# Editing a minibinder against a DUF5648 protein

The target is a DUF5648 domain-containing protein from a Coriobacteriia bacterium; the sequence shown may be just one domain. Its site spans helices, strands and loops, mixing charged side chains with valines and aromatic rings.

Target sequence: MYRAYNPNSGEHFYTAHYAEVESIVAAGWQYEGEAWTAPVTSATPVYRLYSGTDHHYTTSVVERDHLVSVGWSDEGIGWYSDDNEAVGLHRLFNPNVDPNAPTNNSGSHHYTTSEVERDHLVSIGWRYEDFGWYGVR

Starting minibinder, 68 residues: SEEIERRIRQEERITRRQIRQARDNYFAALIANGGDKSAPEVKAALAVWLAFQDALRAVLRRLARNLQ

The two are predicted to dock like this:
């Protein structure tokens, strides 16, 4: 799985497709390398949603359906979660989002395998929302 | 002790399941209320979800202290 960073917005973007990495790097994003390894397939898809400005990633059908109902685009299955739960991706939410940005229940999310990074974000006011999905490594 | 760690980790697993269920309940409440974050059902579901997030933080702190 590939990660890219927008230095103008602070957003991180995740994809299984290197062609998407090349496209957004051409648009000024910074490639940060591989963040975790996803299985080729599993029983647990991770869906990708797009608001027109932000991406969201979830295994929850209910969360996906909510985002679609408020106008997000369903971009389909981004990758699969490891059904053996080998390495967890901690999901963190920043509640200090600009009040004008979260009208569609959008927020700043970060995903990391690092317990140190998780605990740091919590210490500065982020909400820990459990694992988002799992990688094989 | 190993018994204390085992009980804390069991509590951790239960709390993580509760968080995921509360998350889905919150988004189901939003759907049912037309996305209205001020609806009483939505506020109540959010409060439950946040409470389980706080419970997990407490469990993780207890686990960290026990492993020292």
């Amino acid at each position: 799985m590939y990660r890219a960073y927008n230095p103008n917005s602070g957003e991180h973007f995740y994809t299984a497709h290197y062609a998407e990495v090349e496209s957004i790097v051409a648009a000024g994003w910074q490639y940060e390398g591989e963040a975790w390894t996803a299985p080729v397939t599993s029983a647990t898809p991770v869906y990708r949603l797009y608001s027109g400005t932000d991406h969201h990633y979830t295994t929850s059908v209910v969360e996906r359906d909510h985002l679609v109902s408020v106008g997000w685009s369903d971009e389909g299955i981004g990758w699969y979660s490891d059904d053996n739960e080998a390495v967890g991706l901690h999901r963190l939410f920043n509640p200090n989002v600009d009040p004008n940005a979260p009208t569609n229940n959008s927020g700043s999310h970060h995903y990391t395998t690092s317990e140190v990074e998780r605990d740091h974000l919590v210490s500065i006011g982020w909400r820990y929302e459990d694992f988002g999905w799992y990688g094989v490594r | 002790s190993e018994e204390i760690e085992r009980r804390i980790r069991q509590e951790e697993r239960i709390t993580r399941r509760q968080i995921r269920q509360a998350r889905d309940n919150y988004f189901a409440a939003l759907i049912a209320n037309g996305g209205d974050k001020s609806a009483p059902e939505v506020k109540a579901a959010l409060a439950v979800w946040l409470a389980f997030q706080d419970a997990l933080r407490a469990v993780l702190r207890r686990l960290a202290r026990n492993l020292q």

All structures and binding outcomes here are computational predictions, and none has been measured. Each trial edits the baseline, the best binder design so far. Residues belong to the binder unless marked as the target's.

## Trial 1: R23Q+R57Q

In helix 1, R23 sits near the similarly charged target R91; in helix 2, R57 rests against target V122. What if both become glutamine?

Result: Computed binding goes down sharply, and the baseline stays. No reliable pose emerges, so neither edit can be singled out.

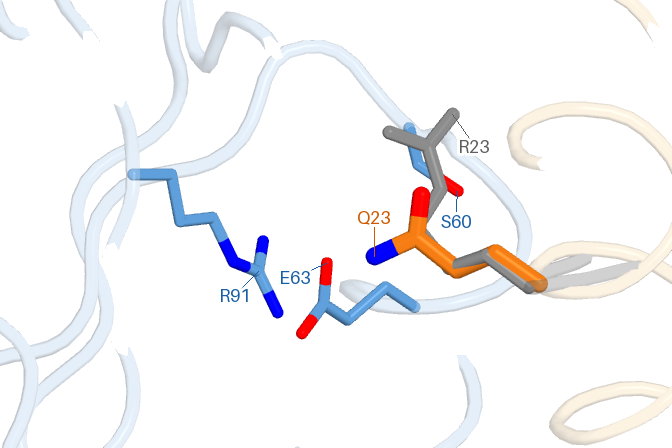
R23Q overlaid on the baseline pose, with the old side chain gray, the new one orange, and target S60, E63 and R91 blue. Here and below, any dashes link polar atoms that lie close in one sampled model; only those that persist from model to model count as bonds in the text.

## Trial 2: I19L+L56A

I19 in helix 1 touches target D130, and L56 in helix 2 meets target Y128. How do leucine and alanine compare?

Result: The variant is a far poorer predicted binder and is dropped. Its placement is uncertain, though alanine may leave the target's ring less covered.

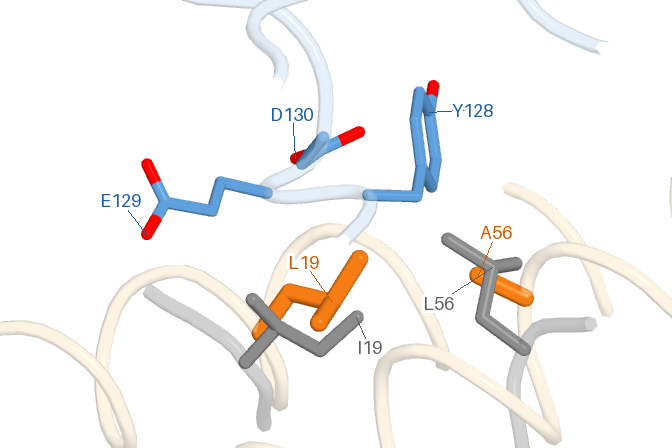
I19L+L56A beside target Y128, E129 and D130.

## Trial 3: F27Y+S38N

F27 in helix 1 lies against target V62, E63 and H66, while loop residue S38 makes no lasting contact. What do tyrosine and asparagine change?

Result: Computed binding is essentially unchanged, so the baseline stays. Y27 keeps those neighbors and adds a hydrogen bond to target E63, perhaps only replacing one with water. N38 also lacks a steady partner.

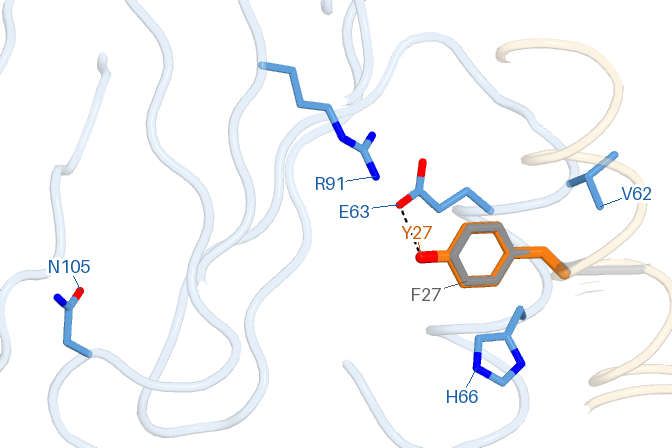
F27Y among target V62, E63 and H66.

## Trial 4: R16P+K37E

R16 in helix 1 forms a salt bridge with target D130, hydrogen-bonds to target Y128 and touches target F131, near the positive target R118. Loop residue K37 has no stable contact. How do proline and glutamate fare?

Result: The pair scores far below the baseline and is discarded, with no dependable pose. Proline cannot make arginine's bonds and disrupts helices, making it the likelier cause, though it is not tested alone.

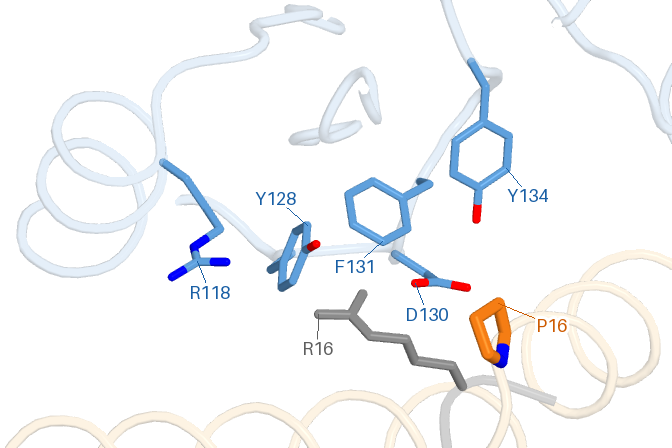
R16P overlaid on the baseline pose near target R118, Y128, D130 and F131.

## Trial 5: L30E

L30 in helix 1 leans on target H66. What happens with glutamate here?

Result: This design is expected to be a much weaker binder and is set aside. Its binding mode is unresolved; the histidine ring may prefer a nonpolar neighbor of leucine's shape.

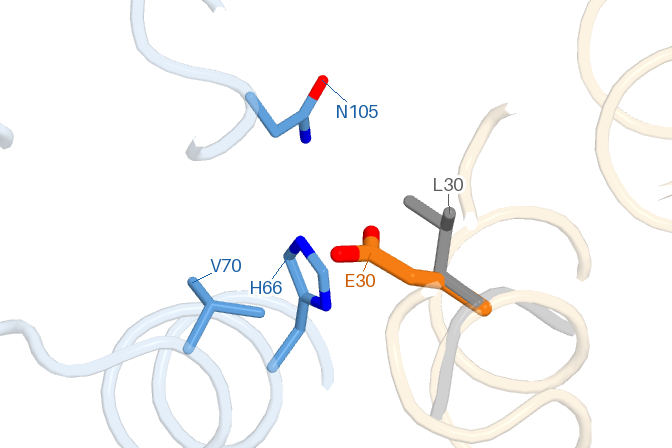
L30E overlaid on the baseline pose near target H66, V70 and N105.

## Trial 6: I19T+L30F

I19 contacts target D130, and L30 contacts target H66. What follows from a small polar side chain at the first and a ring at the second?

Result: The variant greatly underperforms in silico and is not kept. No trustworthy pose shows why, although phenylalanine may fit poorly or threonine may offer too little nonpolar surface.

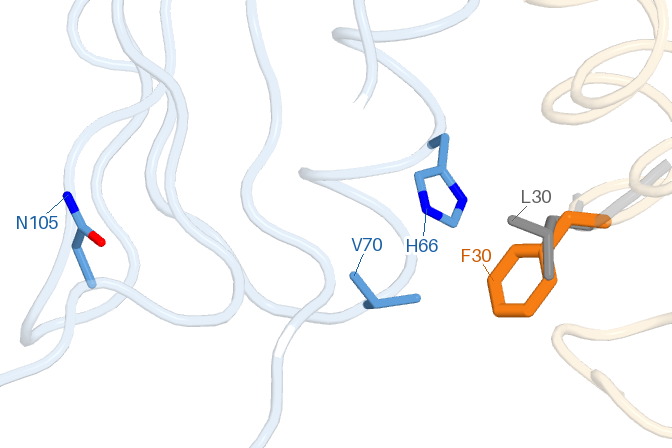
L30F beside target H66, V70 and N105.

## Trial 7: F27A+L50Y

F27 covers target V62, E63 and H66, and L50 in helix 2 shares a backbone hydrogen bond with target R127. What if one position loses a ring and the other gains one?

Result: Computed binding goes up, and both edits enter the baseline. A27 still touches target V62 and E63, and R23 now reaches target E63. Y50 keeps the backbone bond and also lies against target R127. Helix 1 may settle closer, or the tyrosine's packing may help.

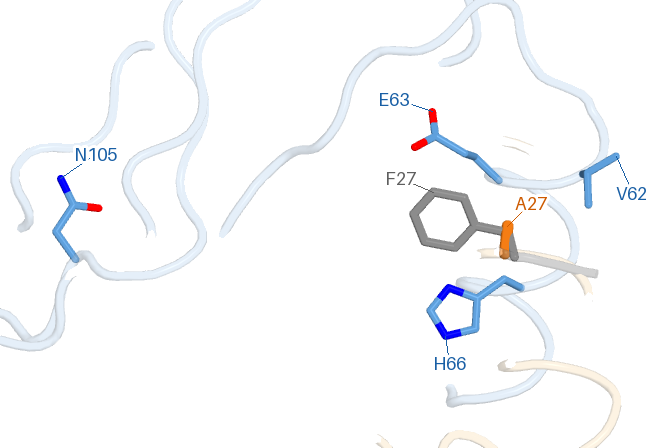
F27A among target V62, E63 and H66.

## Trial 8: R20K

R20 in helix 1 makes a salt bridge with target D130. How does lysine, also positive, compare?

Result: It scores far below the baseline and cannot be placed reliably, so R20 stays. Charge alone seems insufficient: arginine's flat tip can engage both oxygens of an aspartate.

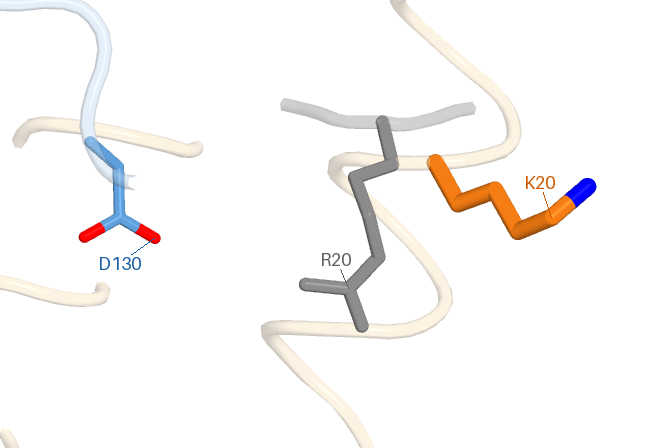
R20K beside target D130.

## Trial 9: R23S

R23 touches target E63 but remains near the positive target R91. What does a short, neutral serine do?

Result: Serine gives a far poorer predicted binder with no settled pose, and is rejected. Arginine's reach toward the target's glutamate probably outweighs any repulsion.

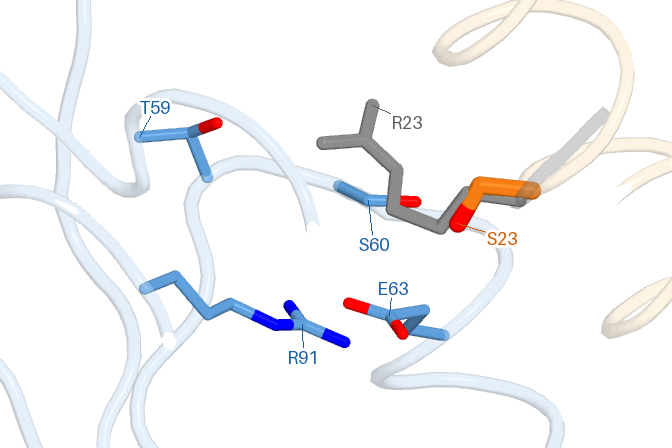
R23S overlaid on the baseline pose near target S60, E63 and R91.

## Trial 10: R57M

R57 rests on target V122. What if it becomes methionine?

Result: The edit outperforms the baseline in silico and is carried forward. M57 contacts both target V122 and Y128. A flexible, uncharged side chain likely suits this hydrophobic patch.

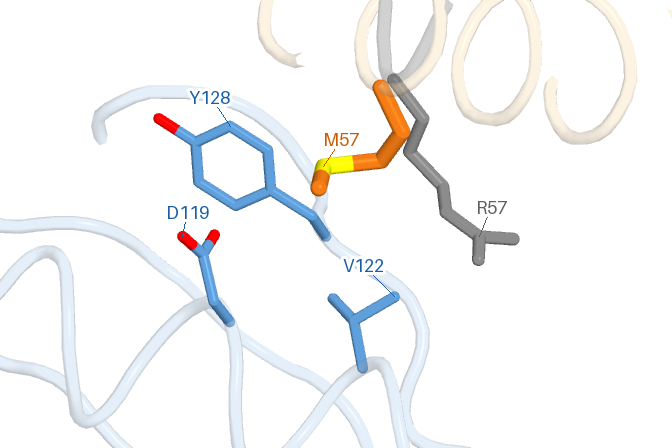
R57M near target D119, V122 and Y128.

## Trial 11: R61N

R61 in helix 2 only grazes target V122. What is the effect of asparagine?

Result: The variant scores about level with the baseline, which stays. N61 has no persistent contact, suggesting that this position contributes little.

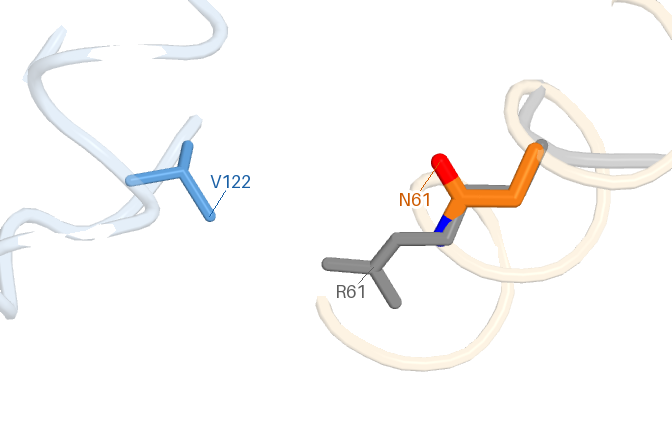
R61N near target V122.

## Trial 12: R23K+A28V

In helix 1, R23 meets target E63, and A28 just brushes target V62. How do lysine and valine fare?

Result: Computed binding goes down steeply, and neither edit is kept. K23 still touches target E63, near the like charge of target R91, while V28 remains marginal. These similar contacts do not clearly explain the loss.

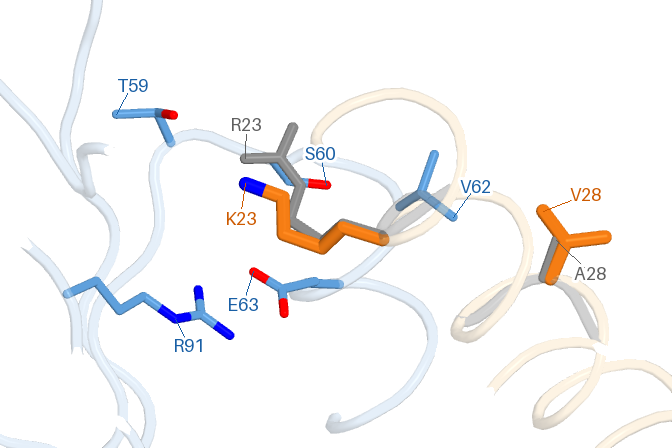
R23K+A28V near target V62, E63 and R91.

## Trial 13: I19V+Y50E

I19 now only skims target E129 and D130, while Y50 has its packing and backbone bond with target R127. What do valine and glutamate bring?

Result: The pair makes a better predicted binder and becomes the baseline. V19 sits against target E129 and D130, and E50 retains both interactions with target R127. L56 gains contact with target D130, while Q53 loses it with target Y128. A snugger valine or glutamate's complementary charge could be responsible.

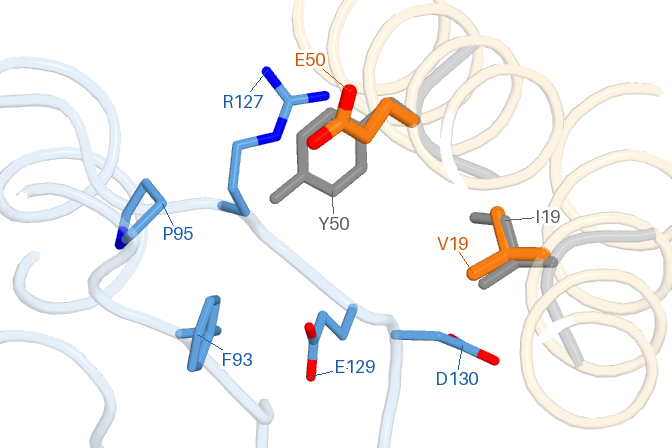
I19V+Y50E near target R127, E129 and D130.

## Trial 14: R23E

R23 lies against the negative target E63 and near the positive target R91. What does reversing its charge do?

Result: The design is expected to be a far weaker binder, so R23 remains. No convincing pose is found, but repulsion from target E63 may compound the loss of arginine.

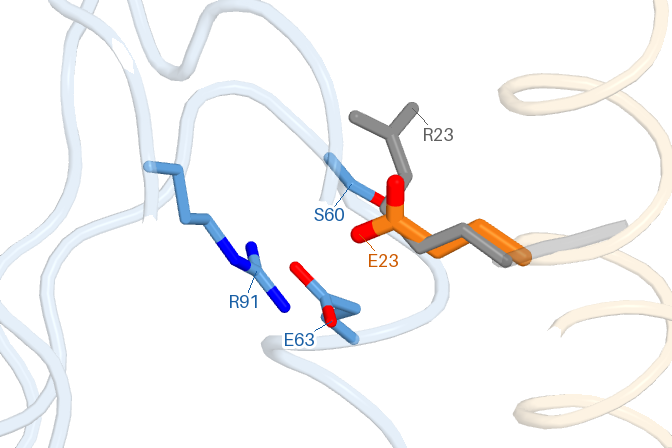
R23E overlaid on the baseline pose near target S60, E63 and R91.

## Trial 15: A27Q+I31V

Along helix 1, A27 contacts target V62 and E63, and I31 contacts target D65 and H66. What if the first grows and the second shrinks?

Result: The variant underperforms heavily in silico and is dropped. Q27 keeps only target E63, and V31 only target H66. V19 loses target E129, R23 loses target E63, and D24 loses its hydrogen bond to target S60, suggesting that the helix shifts.

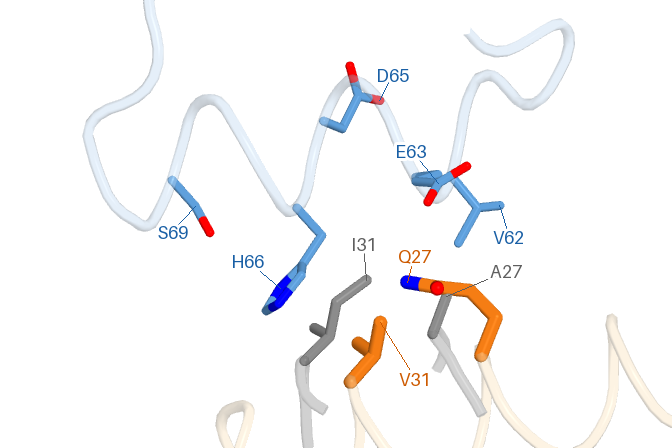
A27Q+I31V beside target V62, E63, D65 and H66.

## Trial 16: R23Q+L60Y

R23 touches target E63, and L60 in helix 2 rests on target Y128. How do glutamine and tyrosine compare?

Result: The pair scores far below the baseline, which stands. Q23 touches and hydrogen-bonds to target E63, and Y60 contacts target R118 and Y128. However, R16 moves its hydrogen bond from target Y128 to target Y134, and V19 loses target E129. Losing arginine or accommodating tyrosine may cost more than the new contacts return.

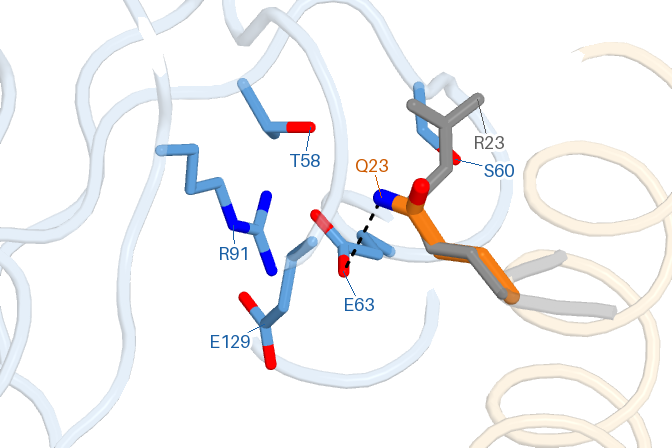
R23Q near target S60, E63, R91 and E129.

## The final design

The best design comes from trial 13 and carries I19V+F27A+L50E+R57M. It is a far better predicted binder than the start, with a confidently modelled interface.

Final sequence: SEEIERRIRQEERITRRQVRQARDNYAAALIANGGDKSAPEVKAALAVWEAFQDALMAVLRRLARNLQ

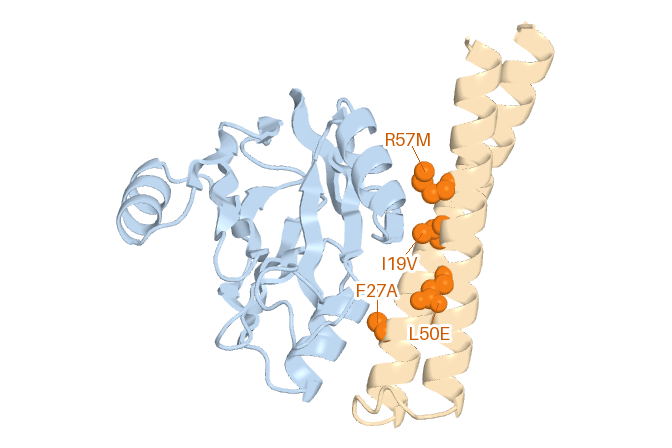
The final complex, with the target pale blue, the binder pale orange, and side chains that differ from the start as orange spheres.

## What does this target want from a binder?

In helix 1, the predictions favor arginines: R16 and R20 at target D130, and R23 at target E63. Single edits support this at positions 20 and 23. They also favor nonpolar V19 by target E129 and D130, and A27, L30 and I31 along the target helix spanning V62 to H66, with D24 bonding to target S60.

In helix 2, they favor hydrophobic L56, M57 and L60 around target Y128, W49 against target E129, and acidic or polar E50, Q53 and D54 around target R127. Only methionine's benefit is isolated; V19, A27 and E50 each arrive with another edit.

The predictions argue against replacing R23, or placing lysine at 20, glutamate at 30 and probably proline at 16. An added hydrogen bond does not by itself ensure better computed binding.